# Substitutions in a nanobody modelled against a phage tail assembly chaperone

The target was a phage tail assembly chaperone from Pseudomonadota, or possibly one domain of it.

Target sequence: MNYKSLLKPNSAPTEIPALGQKVFVRRLSSTELDDYLKAIDRETDNDKLNVLGIELFLGALVNEDGSKPKKTDLPTVAELLAVHAPGDLKEAVMDVQRNSYGTLETARKN

Starting nanobody, numbered sequentially along the chain: QVQLQESGGGLVQPGGSLRLSCAASGTIVSLNVMGWYRQAPGKERELVASIDPFGVLKYAESVEGRFTISRDNVKNTLYLQMNSLKPEDTAMYYCRDFFSYSWGQGTQVTVSS

Every structure and binding outcome described here was predicted by computation, not measured.

## Trial 1: R96Y and Y101D

Predicted engagement of the target by the R96Y/Y101D variant waned sharply relative to the starting design, the first reference. In the binder's CDR3, R96 had hydrogen-bonded to the backbone of target I40 and D41, while Y101 had rested against target L49 and K90 and hydrogen-bonded to N50. The variant could not be placed reliably, and the loss could not be assigned to either substitution.

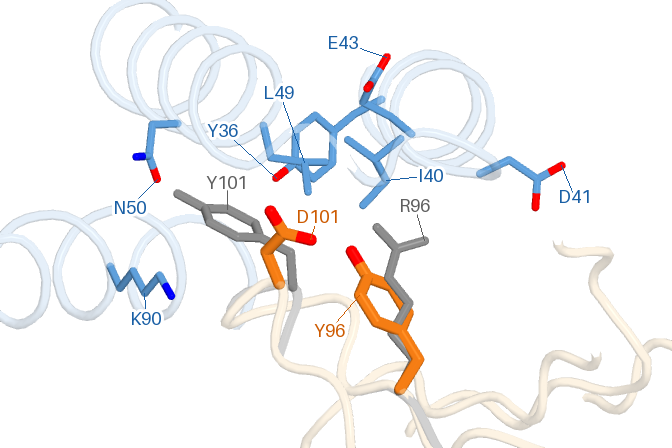
R96Y and Y101D laid onto the reference pose near target I40, D41, L49, N50 and K90, with old side chains gray, new ones orange and target residues blue. Here and below, any dashes link polar atoms that lie close in one sampled model; a bond that most other predictions lack is treated as absent in the text.

## Trial 2: F98L

F98L, in CDR3, seemed inconsequential for predicted binding and was not kept. The phenylalanine had lain against target L37, and leucine reached both L37 and I40. Binder Y101 gained a hydrogen bond to target Y36 but lost contact with K90. This hydrophobic patch of helix apparently did not require an aromatic partner.

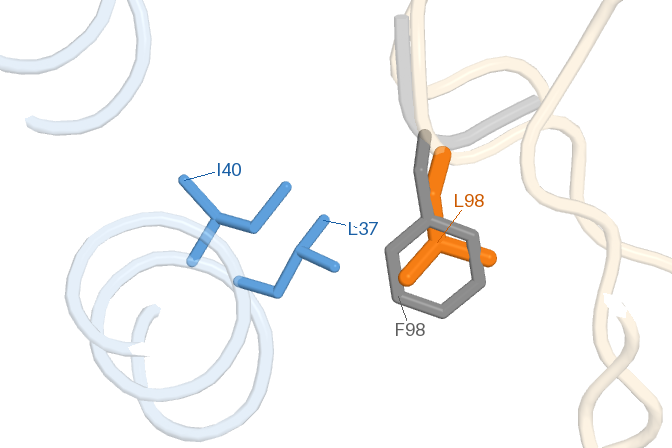
F98L beside target L37 and I40.

## Trial 3: R96Y and F98L

The R96Y/F98L form was predicted to grip the target less tightly than the reference. No dependable pose emerged to show what replaced the arginine's hydrogen bonds or the phenylalanine's contact with target L37. Because F98L alone had been neutral, R96Y was the likelier cause.

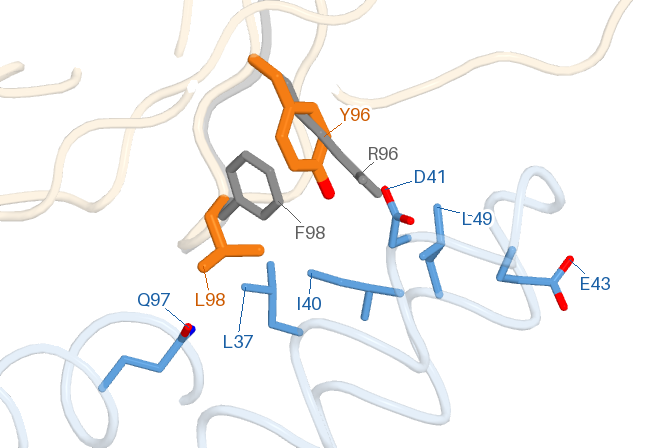
R96Y and F98L near target L37, I40 and D41.

## Trial 4: T27S

The computed effect of T27S on binding was neutral, and the reference stood. In CDR1, the threonine had only grazed target M94 and R98, and serine made no consistent contact. The lost methyl group presumably contributed little.

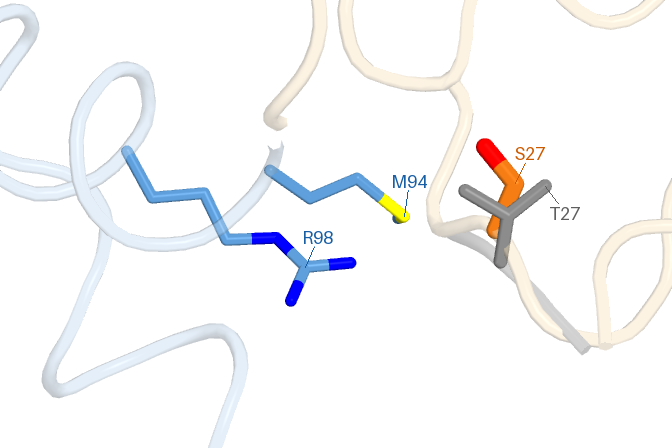
T27S near target M94 and R98.

## Trial 5: R96N and Y101K

Modelled engagement by the R96N/Y101K variant fell steeply, and its position on the target became uncertain. Asparagine may have been too short to reach the backbone of target I40 and D41, and lysine would have brought a positive charge near target K90 in place of a ring. The two effects could not be separated.

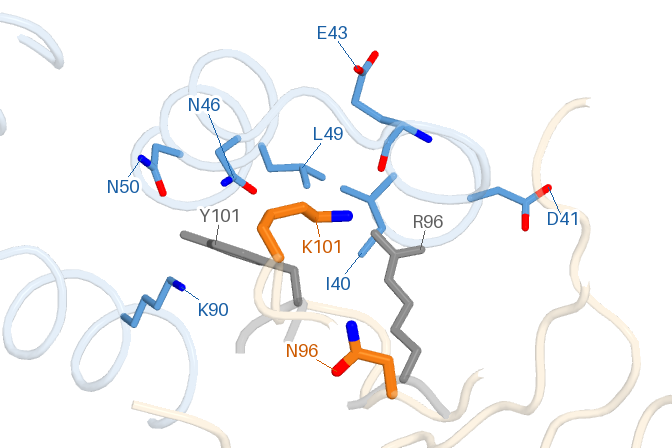
R96N and Y101K laid onto the reference pose near target I40, D41, L49, N50 and K90.

## Trial 6: F99N

F99N appeared strongly unfavorable to predicted binding. This CDR3 phenylalanine had nestled against target M94, Q97, R98 and Y101, along one helix, with its backbone hydrogen-bonded to Q97. The asparagine variant had no trustworthy pose, suggesting that a small polar group could not replace the ring's broad nonpolar surface.

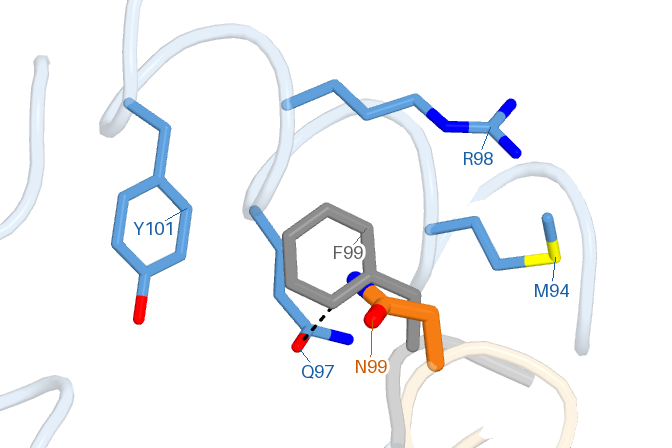
F99N beside target M94, Q97, R98 and Y101.

## Trial 7: I28F and D97K

The I28F/D97K form was expected to hold the target far less tightly. Binder I28, in CDR1, had touched target N110, and D97, in CDR3, had merely brushed M94. These modest contacts did not explain the loss, and the variant's pose was unresolved. Either the added bulk or the charge reversal might have disturbed a binder loop.

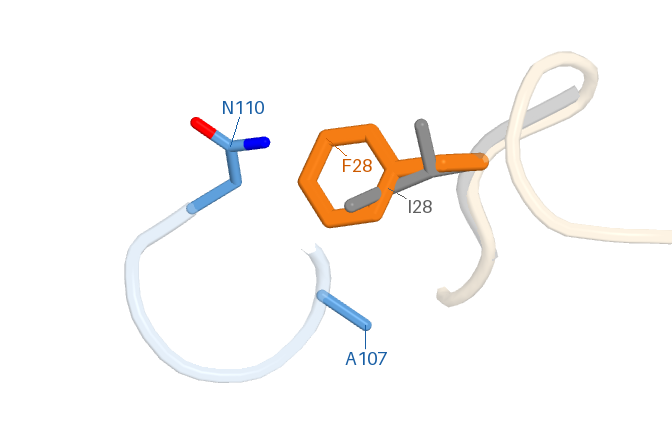
I28F laid onto the reference pose near target A107 and N110.

## Trial 8: L31Q

L31Q had a neutral effect on predicted binding and was set aside. In CDR1, glutamine preserved the leucine's contact and backbone hydrogen bond with target T103, but not its contacts with T106 and A107. Binder I28 also parted from target N110. Meanwhile, binder T27 and N32 gained hydrogen bonds to target R98, and V2 met M94, which may have offset the losses.

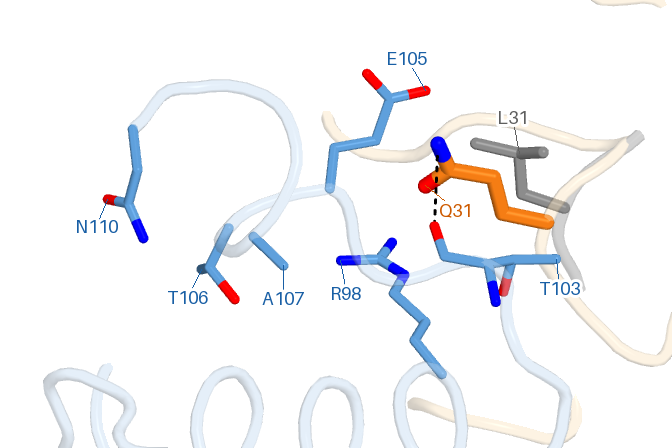
L31Q near target T103, T106 and A107.

## Trial 9: R96Q

Predicted engagement weakened with R96Q, and no reliable pose remained. This trial isolated the arginine that had bonded to the backbone of target I40 and D41. Glutamine can also donate hydrogen bonds, so the result suggested that arginine's reach, or its positive charge near the acidic target residues D41 and E43, mattered.

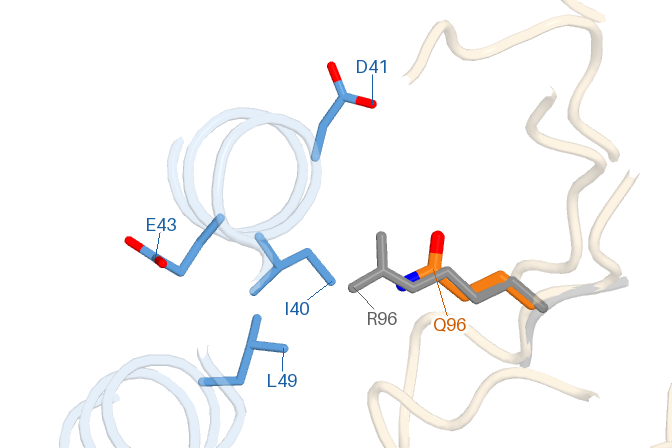
R96Q near target I40, D41 and E43.

## Trial 10: F54N

F54N seemed highly favorable to predicted binding, and the variant became the reference. The CDR2 phenylalanine had leaned on target Y101, which asparagine only skimmed. Binder D52 now met that tyrosine, while binder Y101 gained a hydrogen bond to target Y36 and contact with I40. Binder L31 lost its backbone bond to target T103, and S100 its contact with M94. Removing the bulky ring may have let the nanobody settle better across the site.

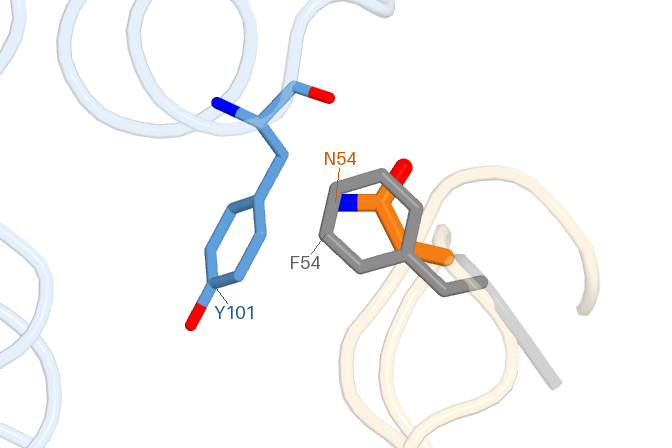
F54N beside target Y101.

## Trial 11: I28V

The I28V form was predicted to grip about as tightly as the new reference and was not adopted. The shorter valine lost the isoleucine's steady contact with N110, in a target loop, implying that this peripheral contact was dispensable.

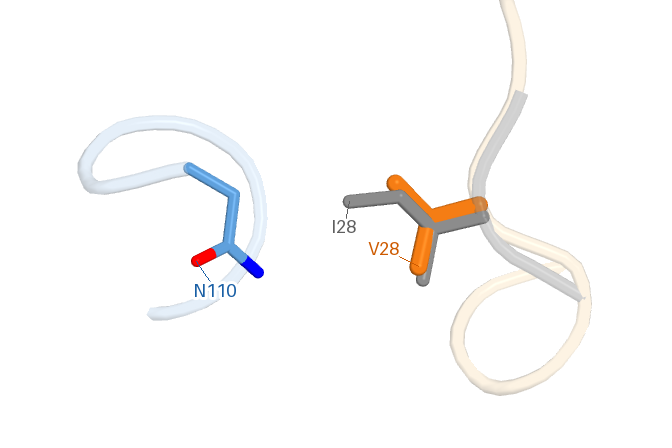
I28V near target N110.

## Trial 12: P53M and F99H

The modelled effect of P53M with F99H was strongly negative, and the variant could not be positioned with confidence. Binder P53, in CDR2, and F99 had both pressed against target Y101. Methionine could have loosened or crowded CDR2, and histidine offered a smaller, more polar ring, but neither was tested alone.

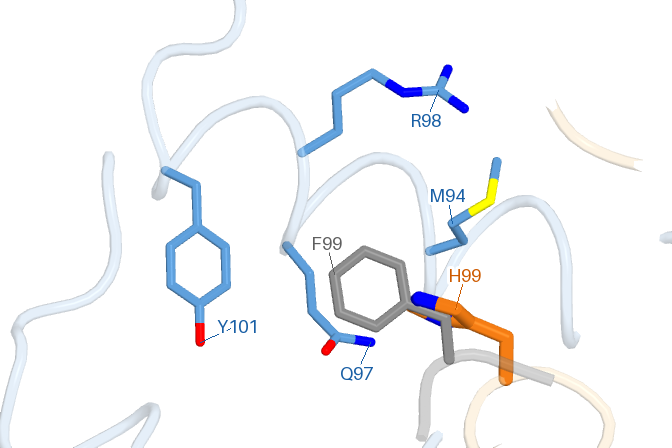
F99H beside target M94, Q97, R98 and Y101.

## Trial 13: F99P

Computed engagement by the F99P variant dropped markedly. Proline retained contact with target M94 but lost Q97, R98 and Y101, and a new contact between binder Y101 and target Y36 did not compensate. Proline probably covered too little of the helix, and may also have constrained CDR3.

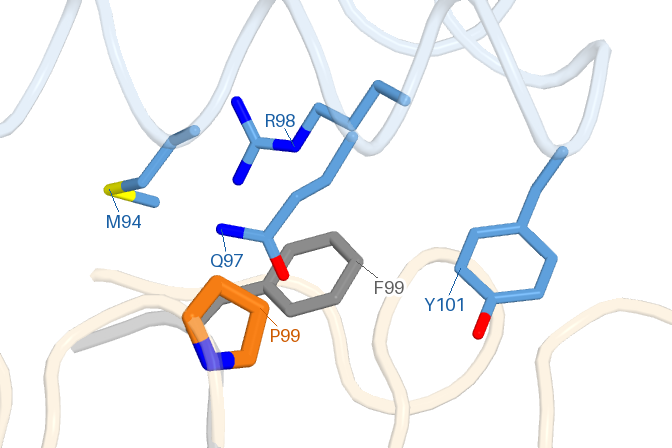
F99P beside target M94, Q97, R98 and Y101.

## Trial 14: F99Q

F99Q appeared very unfavorable to predicted binding. Glutamine reached target M94 and Q97 and hydrogen-bonded to the latter, but lacked the phenylalanine's contacts with R98 and Y101. A polar bond was evidently a poor exchange for the ring's packing.

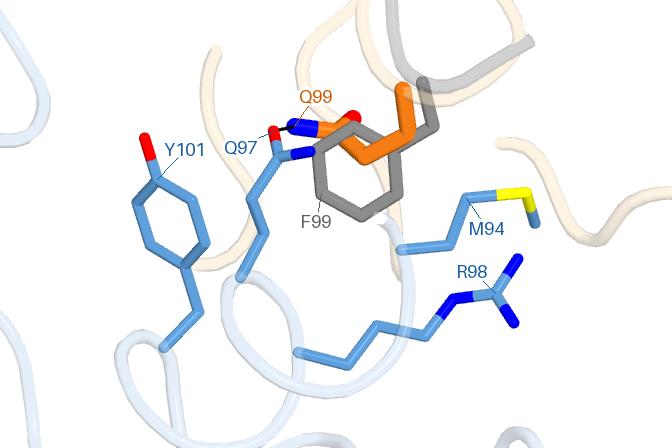
F99Q beside target M94, Q97, R98 and Y101.

## Trial 15: L31I

The L31I form held the target about as tightly in the predictions, leaving the reference unchanged. Like leucine, isoleucine lay against target T103, T106 and A107. Together with L31Q, this suggested that the position was not selective about side-chain shape.

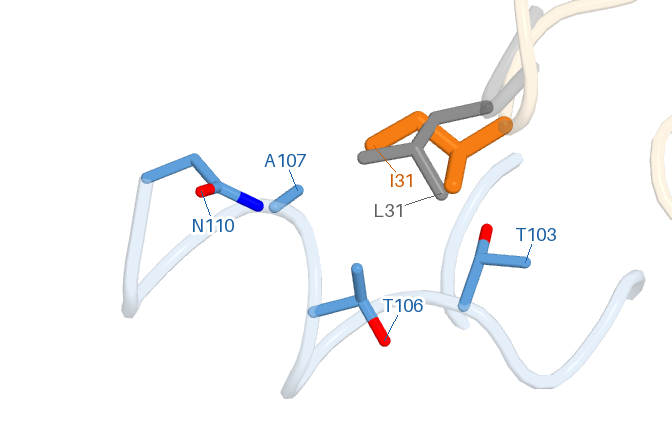
L31I beside target T103, T106 and A107.

## Trial 16: D52N

The predicted effect of D52N was positive, and it joined F54N in the reference. Both side chains at this CDR2 position contacted target Y101, and binder S100 gained a backbone hydrogen bond to target K90. A neutral amide may have been easier than a charged carboxylate to shield from water against the aromatic ring.

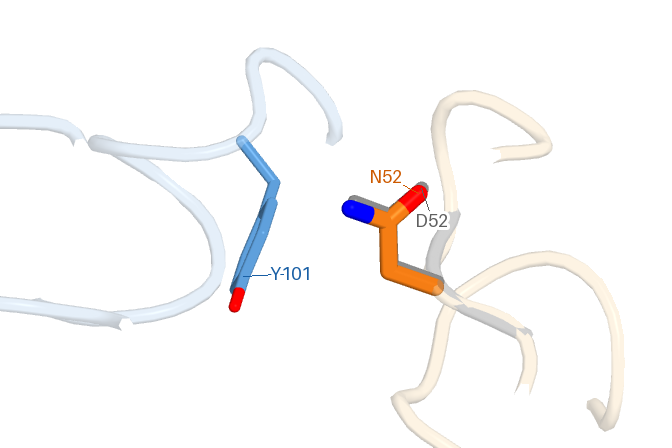
D52N beside target Y101.

## Trial 17: F98L and S100T

Modelled engagement intensified with F98L and S100T, and both were carried forward. Leucine kept the contacts that phenylalanine by then made with target L37 and I40. Threonine lost the serine's backbone bond to target K90 and only grazed K90 and M94, while binder F99 gained contact with M94. A subtle adjustment of CDR3 was plausible. F98L had been neutral in an earlier background, but S100T was never tested alone, so the gain belonged to the pair.

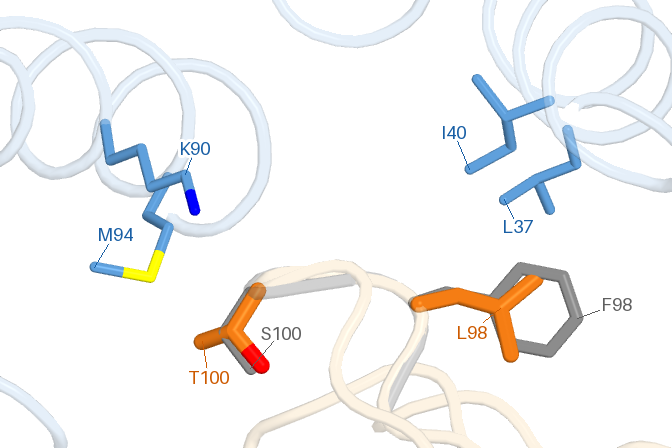
F98L and S100T near target L37, I40, K90 and M94.

## Trial 18: I28L and F99I

I28L with F99I seemed strongly unfavorable to predicted binding. Leucine still touched target N110, and isoleucine still met M94, Q97 and Y101. Elsewhere, binder V33 lost target L37, L98 lost I40, and binder Y101 lost its bond to the L49 backbone. New contacts from binder N32, P53 and T100 to target R98, T103 and K90, respectively, did not make up for this. Earlier trials made F99I the likelier cause, although it was not isolated.

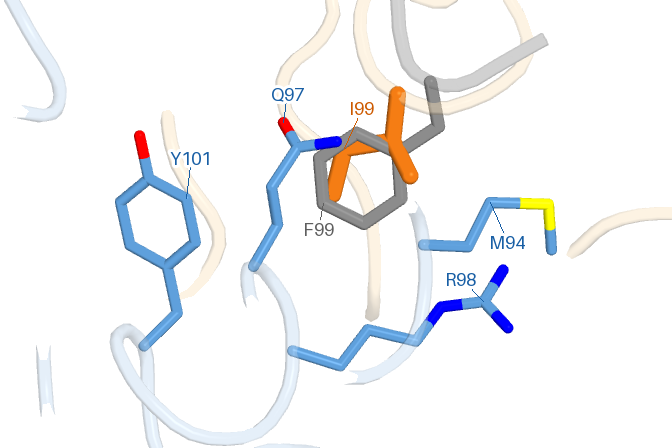
F99I beside target M94, Q97, R98 and Y101.

## The final design and what the target favored

The best design, from trial 17, carried D52N, F54N, F98L and S100T. It had a confidently modelled interface and was predicted to bind far better than the starting nanobody.

Final sequence: QVQLQESGGGLVQPGGSLRLSCAASGTIVSLNVMGWYRQAPGKERELVASINPNGVLKYAESVEGRFTISRDNVKNTLYLQMNSLKPEDTAMYYCRDLFTYSWGQGTQVTVSS

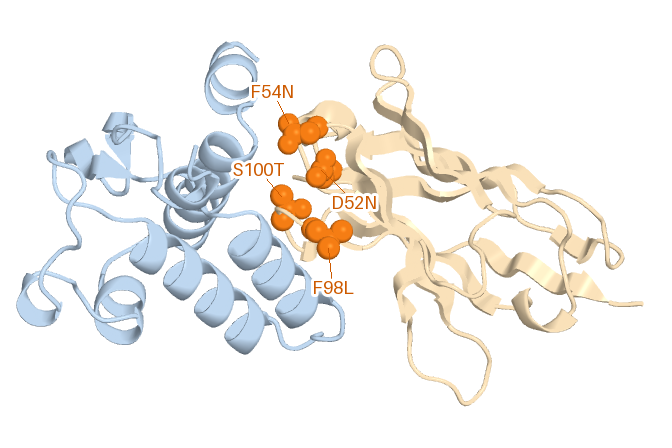
The final complex, with the target pale blue, the binder pale orange and the side chains that differ from the start shown as orange spheres.

The predictions favored an interface carried mainly by CDR3. Binder position 99 was best served by phenylalanine, spanning target M94, Q97 and Y101, and position 96 by arginine, bonded to the backbone of target I40. Position 98 accepted either leucine or phenylalanine against target L37 and I40, with leucine preferred in combination with T100. Binder Y101 offered a ring to target I40 and L49 and hydrogen bonds to Y36 and the L49 backbone, although it was only ever replaced together with R96. Framework Y37, bonded to target D41, went untested.

Around target Y101, the predictions favored small, neutral amides at binder positions 52 and 54, flanking P53, with N54 bonded to the target backbone in the final model. CDR1 tolerated modest changes at positions 27, 28 and 31 without benefit. The features to avoid were a bulky ring at 54, a negative charge at 52, the loss of arginine at 96 and, above all, a smaller or more polar replacement for F99.